Replacements in a minibinder against small nuclear ribonucleoprotein Sm D2

The target is small nuclear ribonucleoprotein Sm D2: MSTDPKIQCTVSLNRDLLNKPKSELTEYEVALVEEHELTAGPLSLLQTATRTHTQVLISCRNNRKLLARVKAFDRHCNMVLENVKEMWTEKPKGGKGRGVNKDRFISKMFLRGDSVILVLLS

The starting binder, which is the first baseline: DEEFRAVLAGLTRRIFDMISEIRGRPVERVEFDPDDESRLRVYYYDDDEERREEPDYILVEDVERLSDDEEMAEGSEILFELVRQQ

This is the structural model for those sequences.
Amino acid sequence: MSTDPKIQCTVSLNRDLLNKPKSELTEYEVALVEEHELTAGPLSLLQTATRTHTQVLISCRNNRKLLARVKAFDRHCNMVLENVKEMWTEKPKGGKGRGVNKDRFISKMFLRGDSVILVLLS
Amino acid sequence: DEEFRAVLAGLTRRIFDMISEIRGRPVERVEFDPDDESRLRVYYYDDDEERREEPDYILVEDVERLSDDEEMAEGSEILFELVRQQ
């Protein structure tokens, strides 16, 4: 859990703002919280991947994994993805036997952030 | 490149909201159909993962027709650009 000391100082200065719902914040305060989310939170991985054109591995709640390049994203982890390899395992009908690993290619897609469990830089 | 990313980020949530209103179901993801550029594949949160037989489809022009303000009209044009850049 080590972080850049500058980032940690910034988080400390804004702690009260981070604990309030955004509907209670001014536009300026919302911008500060969003900047913090991009620099110190889980969105920093998406920002890094987008800038460096690095693939990410995304685990989704439908038991699918996506290996993809992030073209754009927002603060809710909604994403525009390209060159996507979707991967999953299917169980045989009747329930006996090992599952079969499947994949499919998706050239471009929009993914809603609510379906995202985990993002890793690949 | 940064301007393009900013526009796409602003549109991503709206595309889900627009299609969810058209279909009455909560959209999880939208894929460009590799076989037919006039349509999109749509997947919903209330589908289970065992149901991957046939995605729902929506025409690009139907999404565009619901874009009756300038901001949503720009979103439709950008969606067309994404489809054309295949």
């Amino acid at each position: 859990m080590s972080t850049d000391p500058k980032i940690q100082c910034t988080v400390s200065l804004n702690r009260d703002l981070l604990n309030k719902p955004k509907s209670e914040l001014t536009e300026y305060e919302v911008a500060l919280v969003e900047e913090h989310e991009l620099t110190a939170g889980p969105l920093s991985l998406l920002q890094t991947a987008t800038r460096t054109h690095t693939q990410v591995l995304i685990s989704c709640r439908n038991n699918r994994k996506l290996l993809a390049r992030v073209k754009a994203f927002d603060r809710h982890c909604n994403m525009v993805l390209e060159n996507v390899k979707e991967m999953w395992t299917e169980k045989p009908k009747g329930g006996k036997g090992r599952g079969v690993n499947k994949d499919r290619f998706i050239s471009k897609m929009f993914l809603r952030g609510d379906s995202v469990i985990l993002v890793l830089l690949s | 490149d940064e301007e393009f990313r900013a526009v796409l980020a602003g549109l991503t949530r709206r595309i889900f909201d627009m299609i969810s209103e058209i279909r009455g179901r909560p959209v999880e993801r939208v894929e460009f159909d590799p076989d037919d550029e006039s349509r999109l594949r749509v997947y919903y949160y209330d589908d289970d993962e065992e149901r991957r037989e046939e995605p729902d489809y929506i025409l690009v022009e139907d999404v565009e027709r619901l874009s009756d303000d300038e901001e949503m009209a720009e979103g439709s044009e950008i969606l067309f650009e994404l489809v054309r850049q295949q």

All structures here are computed, and every verdict on binding comes from assessing those modelled interfaces, not from measurement.

The first variant combines binder replacements L8->Y and E28->D, and predicted affinity decreases sharply. In the baseline, L8 in helix 1 rests against target A72 and V80, while E28 in strand 1 pairs its backbone with target R112. Tyrosine may be too bulky for that patch, but the variant has no reliable pose to check this against.

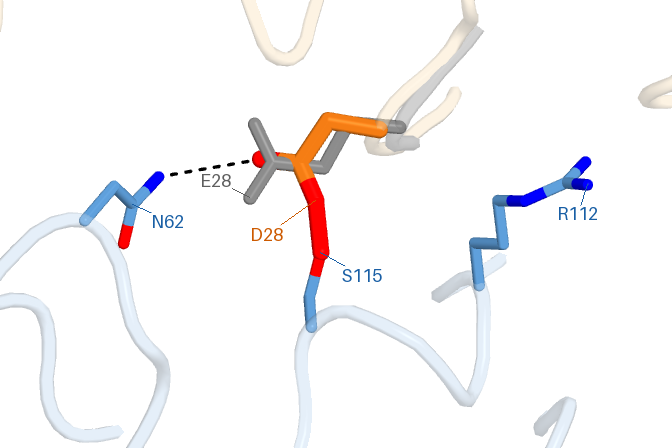
E28->D near target N62, R112 and S115, with the old side chain gray, the new one orange and target residues blue. Throughout, dashed lines are the polar contacts of just the one model drawn; the text counts only contacts that most of the models share.

With L8->N and L82->Q, the design is a poorer predicted binder. N8 only grazes target A72 and V80, and Q82 in helix 4 loses the backbone hydrogen bond that L82 makes with target K108. Binder F32 also loses its backbone pairing with K108. Polar amides probably substitute badly for these nonpolar leucines.

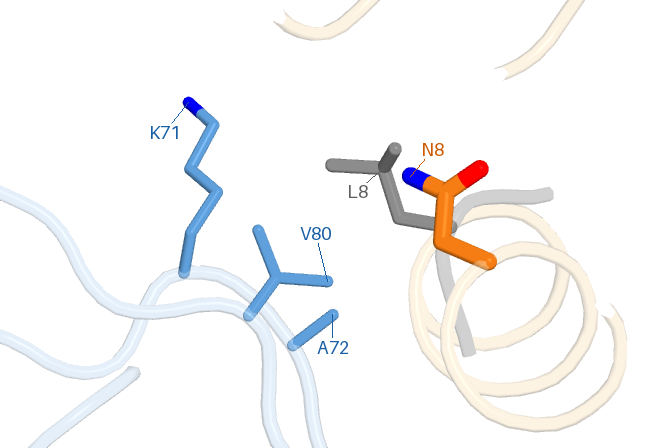
L8->N with target K71, A72 and V80.

Next come L8->M and L82->A, and predicted affinity decreases. Methionine still reaches target V80 but not A72, and A82 retains the backbone bond to target K108. Binder F16 slips off target N78. Both new residues are nonpolar, so shape and size seem to matter as well as hydrophobicity.

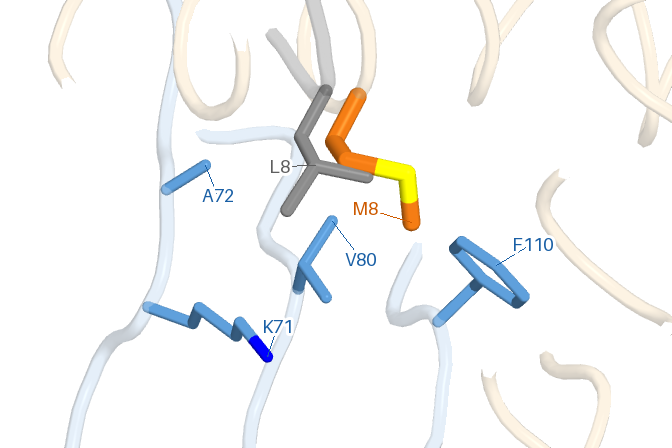
L8->M with target K71, A72, V80 and F110.

Pairing R41->I with Y45->R gives a much poorer predicted binder, with no dependable pose. Removing R41 from strand 2 should relieve a like-charge approach to target R104. However, the loop residue Y45 lies against target R112 and S115 and hydrogen-bonds to the S115 backbone. An arginine there plausibly gives up the ring's packing and repels R112.

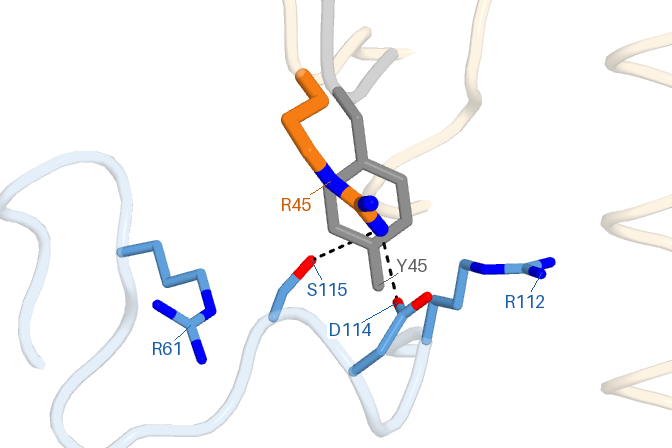
Y45->R with target R61, R112, D114 and S115.

For V30->E with E49->T, predicted affinity decreases steeply, and the binder cannot be placed with confidence. V30 in strand 1 meets target F110 through both backbone pairing and side-chain packing, while E49 in helix 2 touches target N62. Putting a charge against the F110 ring is the likelier problem, though the two changes are not separated.

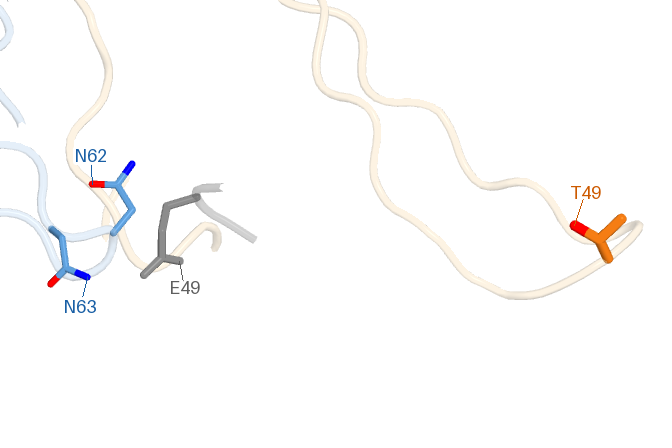
E49->T with target N62 and N63, the variant overlaid on the earlier design's pose.

The helix 1 replacements R5->N and D17->M make a poorer predicted binder. The long R5 side chain lies on target T50, whereas asparagine only brushes T50, K71 and A72. M17 loses the faint contact of D17 with target R112. Lost reach at position 5 may contribute, along with lost negative charge near R112.

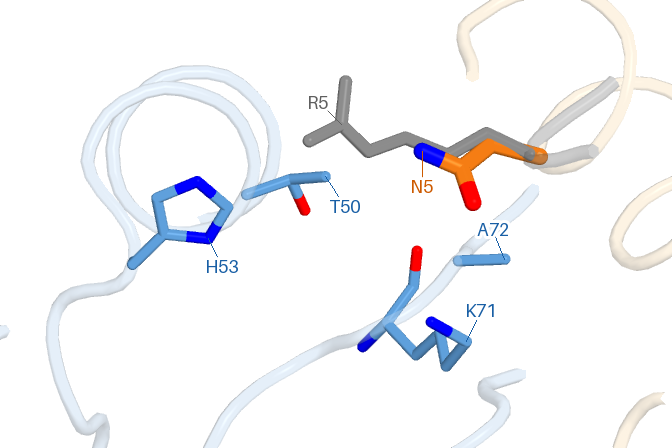
R5->N with target T50, H53, K71 and A72.

When E31->K is combined with Q86->M, predicted affinity decreases greatly and no trustworthy pose emerges. Binder E31, in strand 1, forms a salt bridge with target R104 and leans on target I106 and M109, although it also sits near target E86. Binder Q86 hardly reaches target K108. Lysine could turn the attraction to R104 into repulsion.

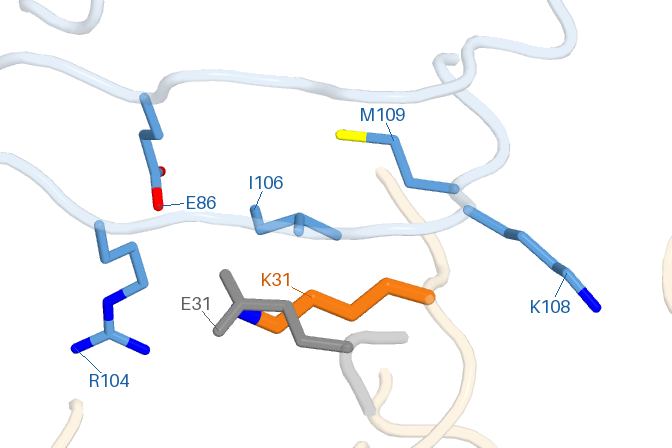
E31->K with target E86, R104, I106, K108 and M109.

A variant carrying F32->E and L82->E is a far poorer predicted binder, again without a reliable pose. F32 pairs its backbone with target K108 and packs against K108 and F110, and L82 also bonds to K108. Glutamates might seem to suit a lysine, but the result suggests that this region needs nonpolar cover more than opposite charge.

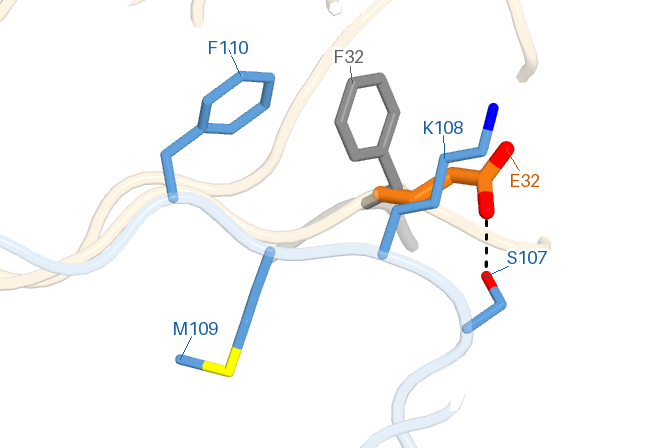
F32->E with target S107, K108, M109 and F110.

At the same positions, F32->N and L82->T also decrease predicted affinity by a large margin and leave the pose uncertain. These residues are neutral, so charge alone is unlikely to explain both outcomes. Both variants remove the aromatic ring from beside target K108 and F110, though both also remove L82.

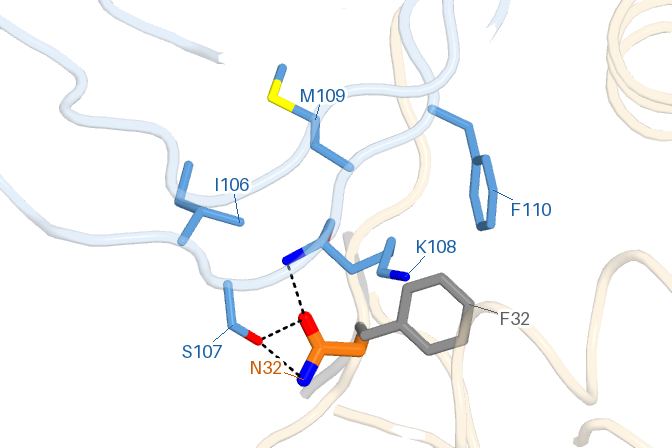
F32->N with target I106, S107, K108, M109 and F110.

With T12->I and Q85->E, predicted affinity increases. T12 in helix 1 packs only against target N78, but isoleucine extends to A72, F73, M79 and V80 as well. Position 85, in a loop, skims target K108 before and after. Binder V83 also gains packing on target V80, and binder R84 a backbone bond to K108. Better nonpolar filling at position 12 is the likely explanation, and both replacements enter the baseline.

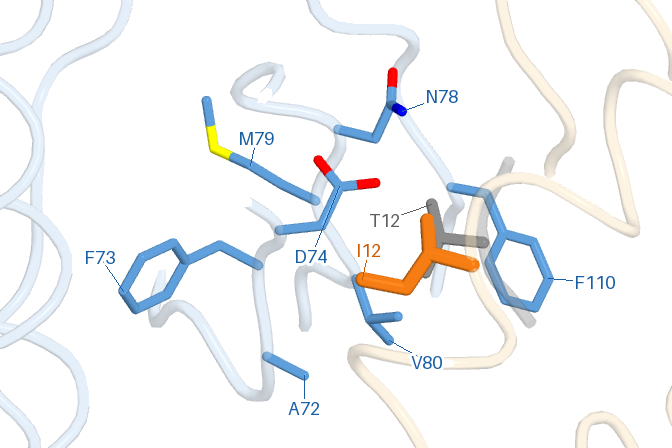
T12->I with target A72, F73, D74, N78, M79, V80 and F110.

Adding E49->Q and V83->I yields a poorer predicted binder. In this baseline E49 forms a salt bridge with target R64, which neutral glutamine exchanges for contact with target N62. I83 in helix 4 keeps the valine's contacts with target V80, K108 and F110. The lost charge pair is the more visible cost.

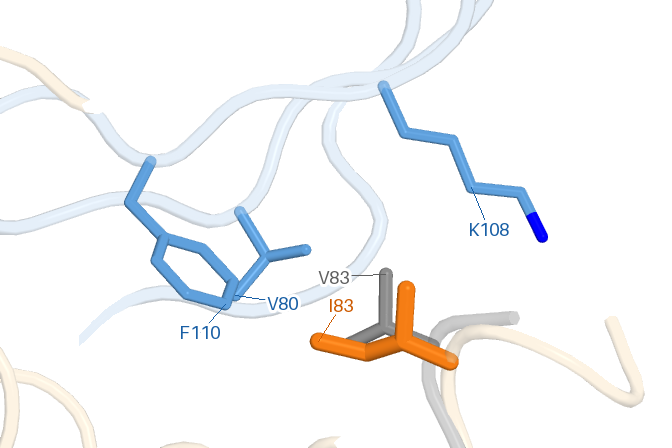
V83->I with target V80, K108 and F110.

Predicted affinity decreases with A9->D and E28->D. Where A9 lightly touches target A72, F73 and D74, aspartate makes a salt bridge with target R75, but binder I12 comes off A72 and F73. The shorter D28 keeps its backbone pairing with target R112 while losing the hydrogen bond and packing with target S115. The new salt bridge apparently cannot offset these losses.

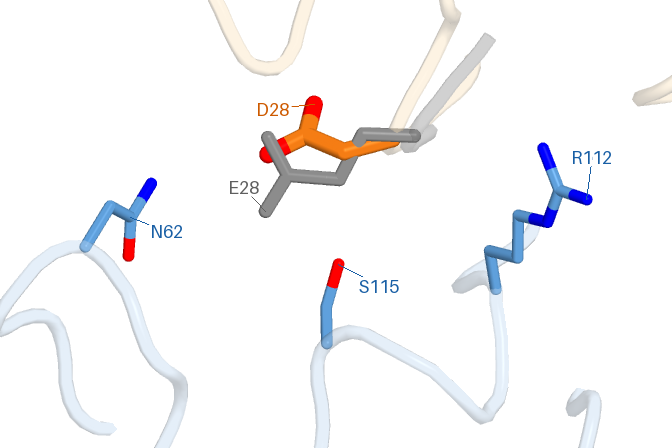
E28->D with target N62, R112 and S115.

The combination of F16->Y and Y43->E leaves predicted affinity essentially unchanged, so the baseline stays. F16 in helix 1 packs against target N78, F110, L111 and R112. Tyrosine keeps F110 and R112 and adds a hydrogen bond to the F110 backbone, perhaps balancing the packing it loses. Position 43 in strand 2 remains at the fringe of target R104.

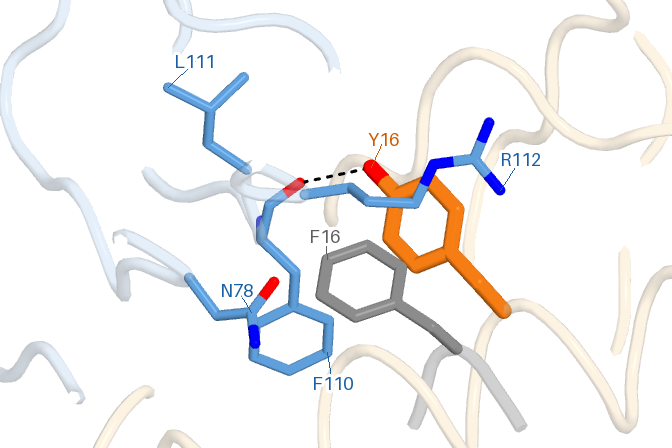
F16->Y with target N78, F110, L111 and R112.

A variant with R13->Q and E31->I is a comparable predicted binder and is not kept. In helix 1, Q13 trades the arginine's hydrogen bond to target H76 for one to N78, while still touching H76. I31 packs on target I106 and M109, shedding both the salt bridge with R104 and the repulsion from target E86. That salt bridge thus looks dispensable here.

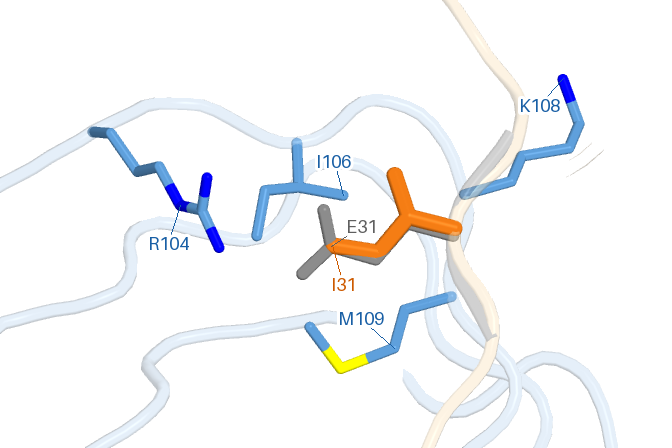
E31->I with target R104, I106, K108 and M109.

With the neighboring replacements E31->Q and F32->L, predicted affinity decreases drastically, and the modelled placement is unreliable. Since position 31 has just tolerated losing its charge, suspicion falls mainly on F32. Leucine is nonpolar, but may not cover target K108 and F110 as the flat ring does.

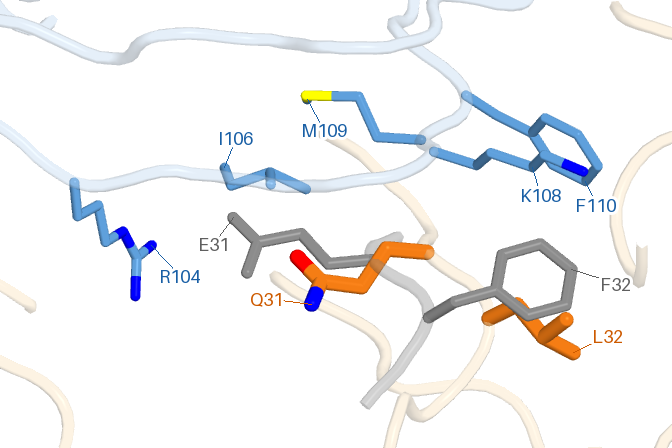
E31->Q and F32->L with target R104, I106, K108, M109 and F110.

Making L8->F together with A9->G produces a poorer predicted binder. F8 has no stable target contact, whereas leucine sits on A72, and G9 only grazes target D74. Binder R5, I12 and F16 each lose some packing too. An oversized ring or a helix loosened by glycine could unsettle this face of helix 1.

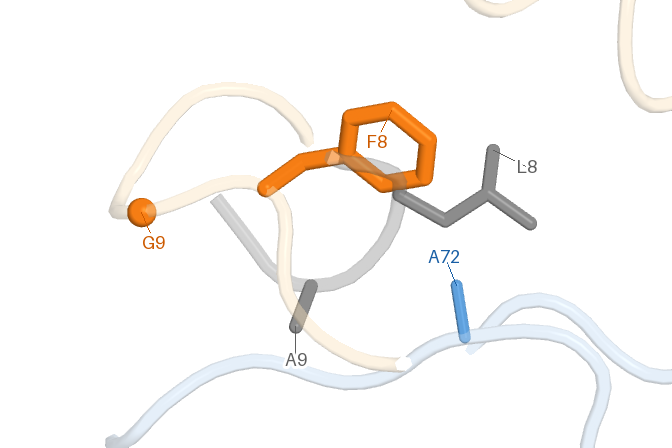
L8->F and A9->G near target A72, with the old binder overlaid on the new pose.

For R13->Q with V30->I, predicted affinity increases, and both are carried forward. Q13 again hydrogen-bonds to target N78 instead of H76. I30 preserves the backbone pairing and packing with target F110, and its extra carbon may improve the fit. The contacts do not fully explain the gain, since binder I12 also loses target A72 and F73.

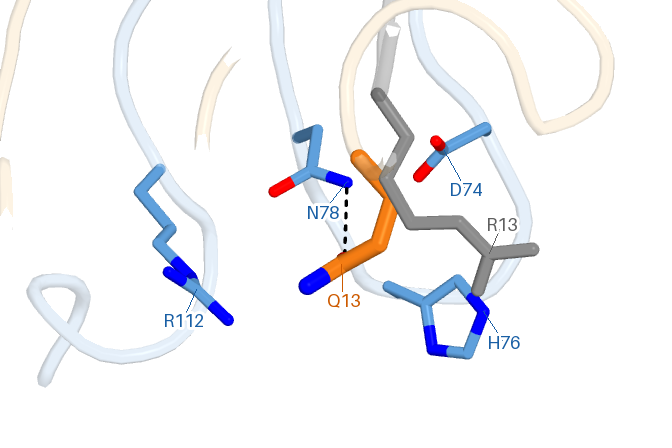
R13->Q with target D74, H76, N78 and R112.

Introducing S20->D and G75->V gives a better predicted binder, which becomes the baseline. S20 in helix 1 scarcely reaches target R112, but aspartate forms a salt bridge with it, taking over from binder D17. Binder R5 settles onto target T50, K71 and A72. Position 75 has no steady target contact either way, so any benefit from valine is probably indirect, through helix 4.

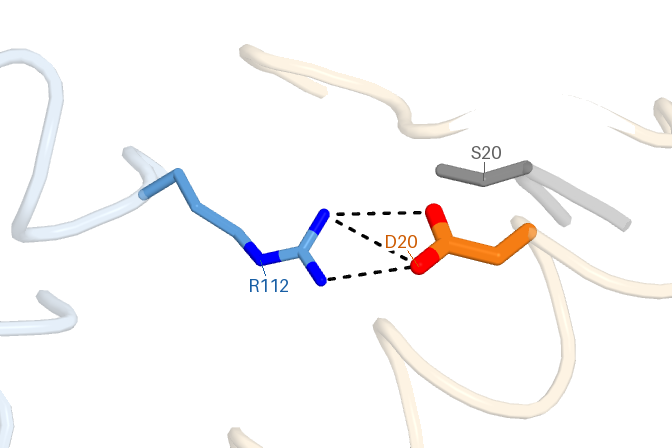
S20->D with target R112.

With R29->S and E31->I, predicted affinity stays about level, and neither is kept. These strand 1 residues lose their salt bridges, R29 with target E86 and E31 with target R104, but also their like-charge encounters with the opposite partners. S29 hydrogen-bonds to target R64 and touches L111, I31 packs on target I106 and M109, and binder R52 picks up E86. The exchanges appear to cancel.

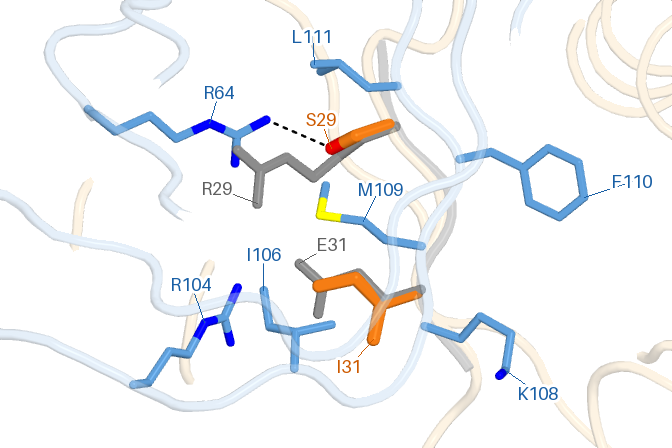
R29->S and E31->I with target R64, R104, I106, K108, M109, F110 and L111.

The best design overall carries T12->I, R13->Q, S20->D, V30->I, G75->V and Q85->E. It is a far better predicted binder than the start, with a confidently modelled interface.

Its sequence: DEEFRAVLAGLIQRIFDMIDEIRGRPVERIEFDPDDESRLRVYYYDDDEERREEPDYILVEDVERLSDDEEMAEVSEILFELVREQ

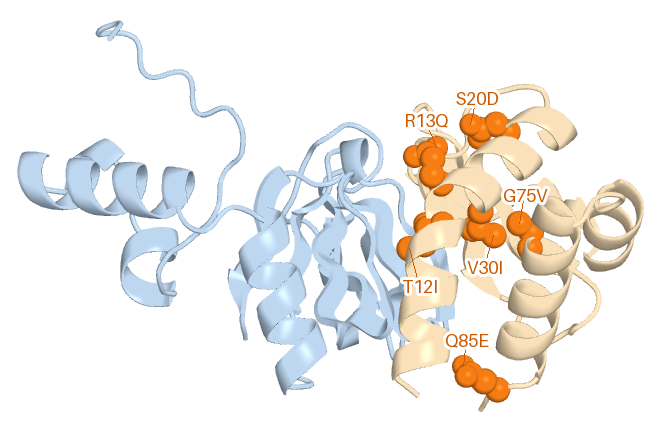
The whole final complex, with the target pale blue, the binder pale orange and side chains that differ from the start as orange spheres.

The predictions favor a binder that pairs its backbone at positions 28, 30 and 32 with target R112, F110 and K108, and surrounds F110 with nonpolar side chains. That means isoleucine or valine at binder position 30, phenylalanine at 32 and an aromatic ring at 16, supported by I15, L79 and L82. Over target A72 and V80, they favor leucine at binder position 8 and isoleucine at 12.

Around this core, the favored binder residues are arginine at 5 for target T50, glutamine at 13 for N78, aspartate at 20 and tyrosine at 45 for R112, and glutamate at 28 for S115. Binder positions 29 and 31 face mixed charges and tolerate some neutral residues. The predictions argue against polar or aromatic residues at 8, charge at 30, losing the ring at 32, and positive charge at 31 or 45. Because every replacement comes paired with another, these single-position preferences remain inferences.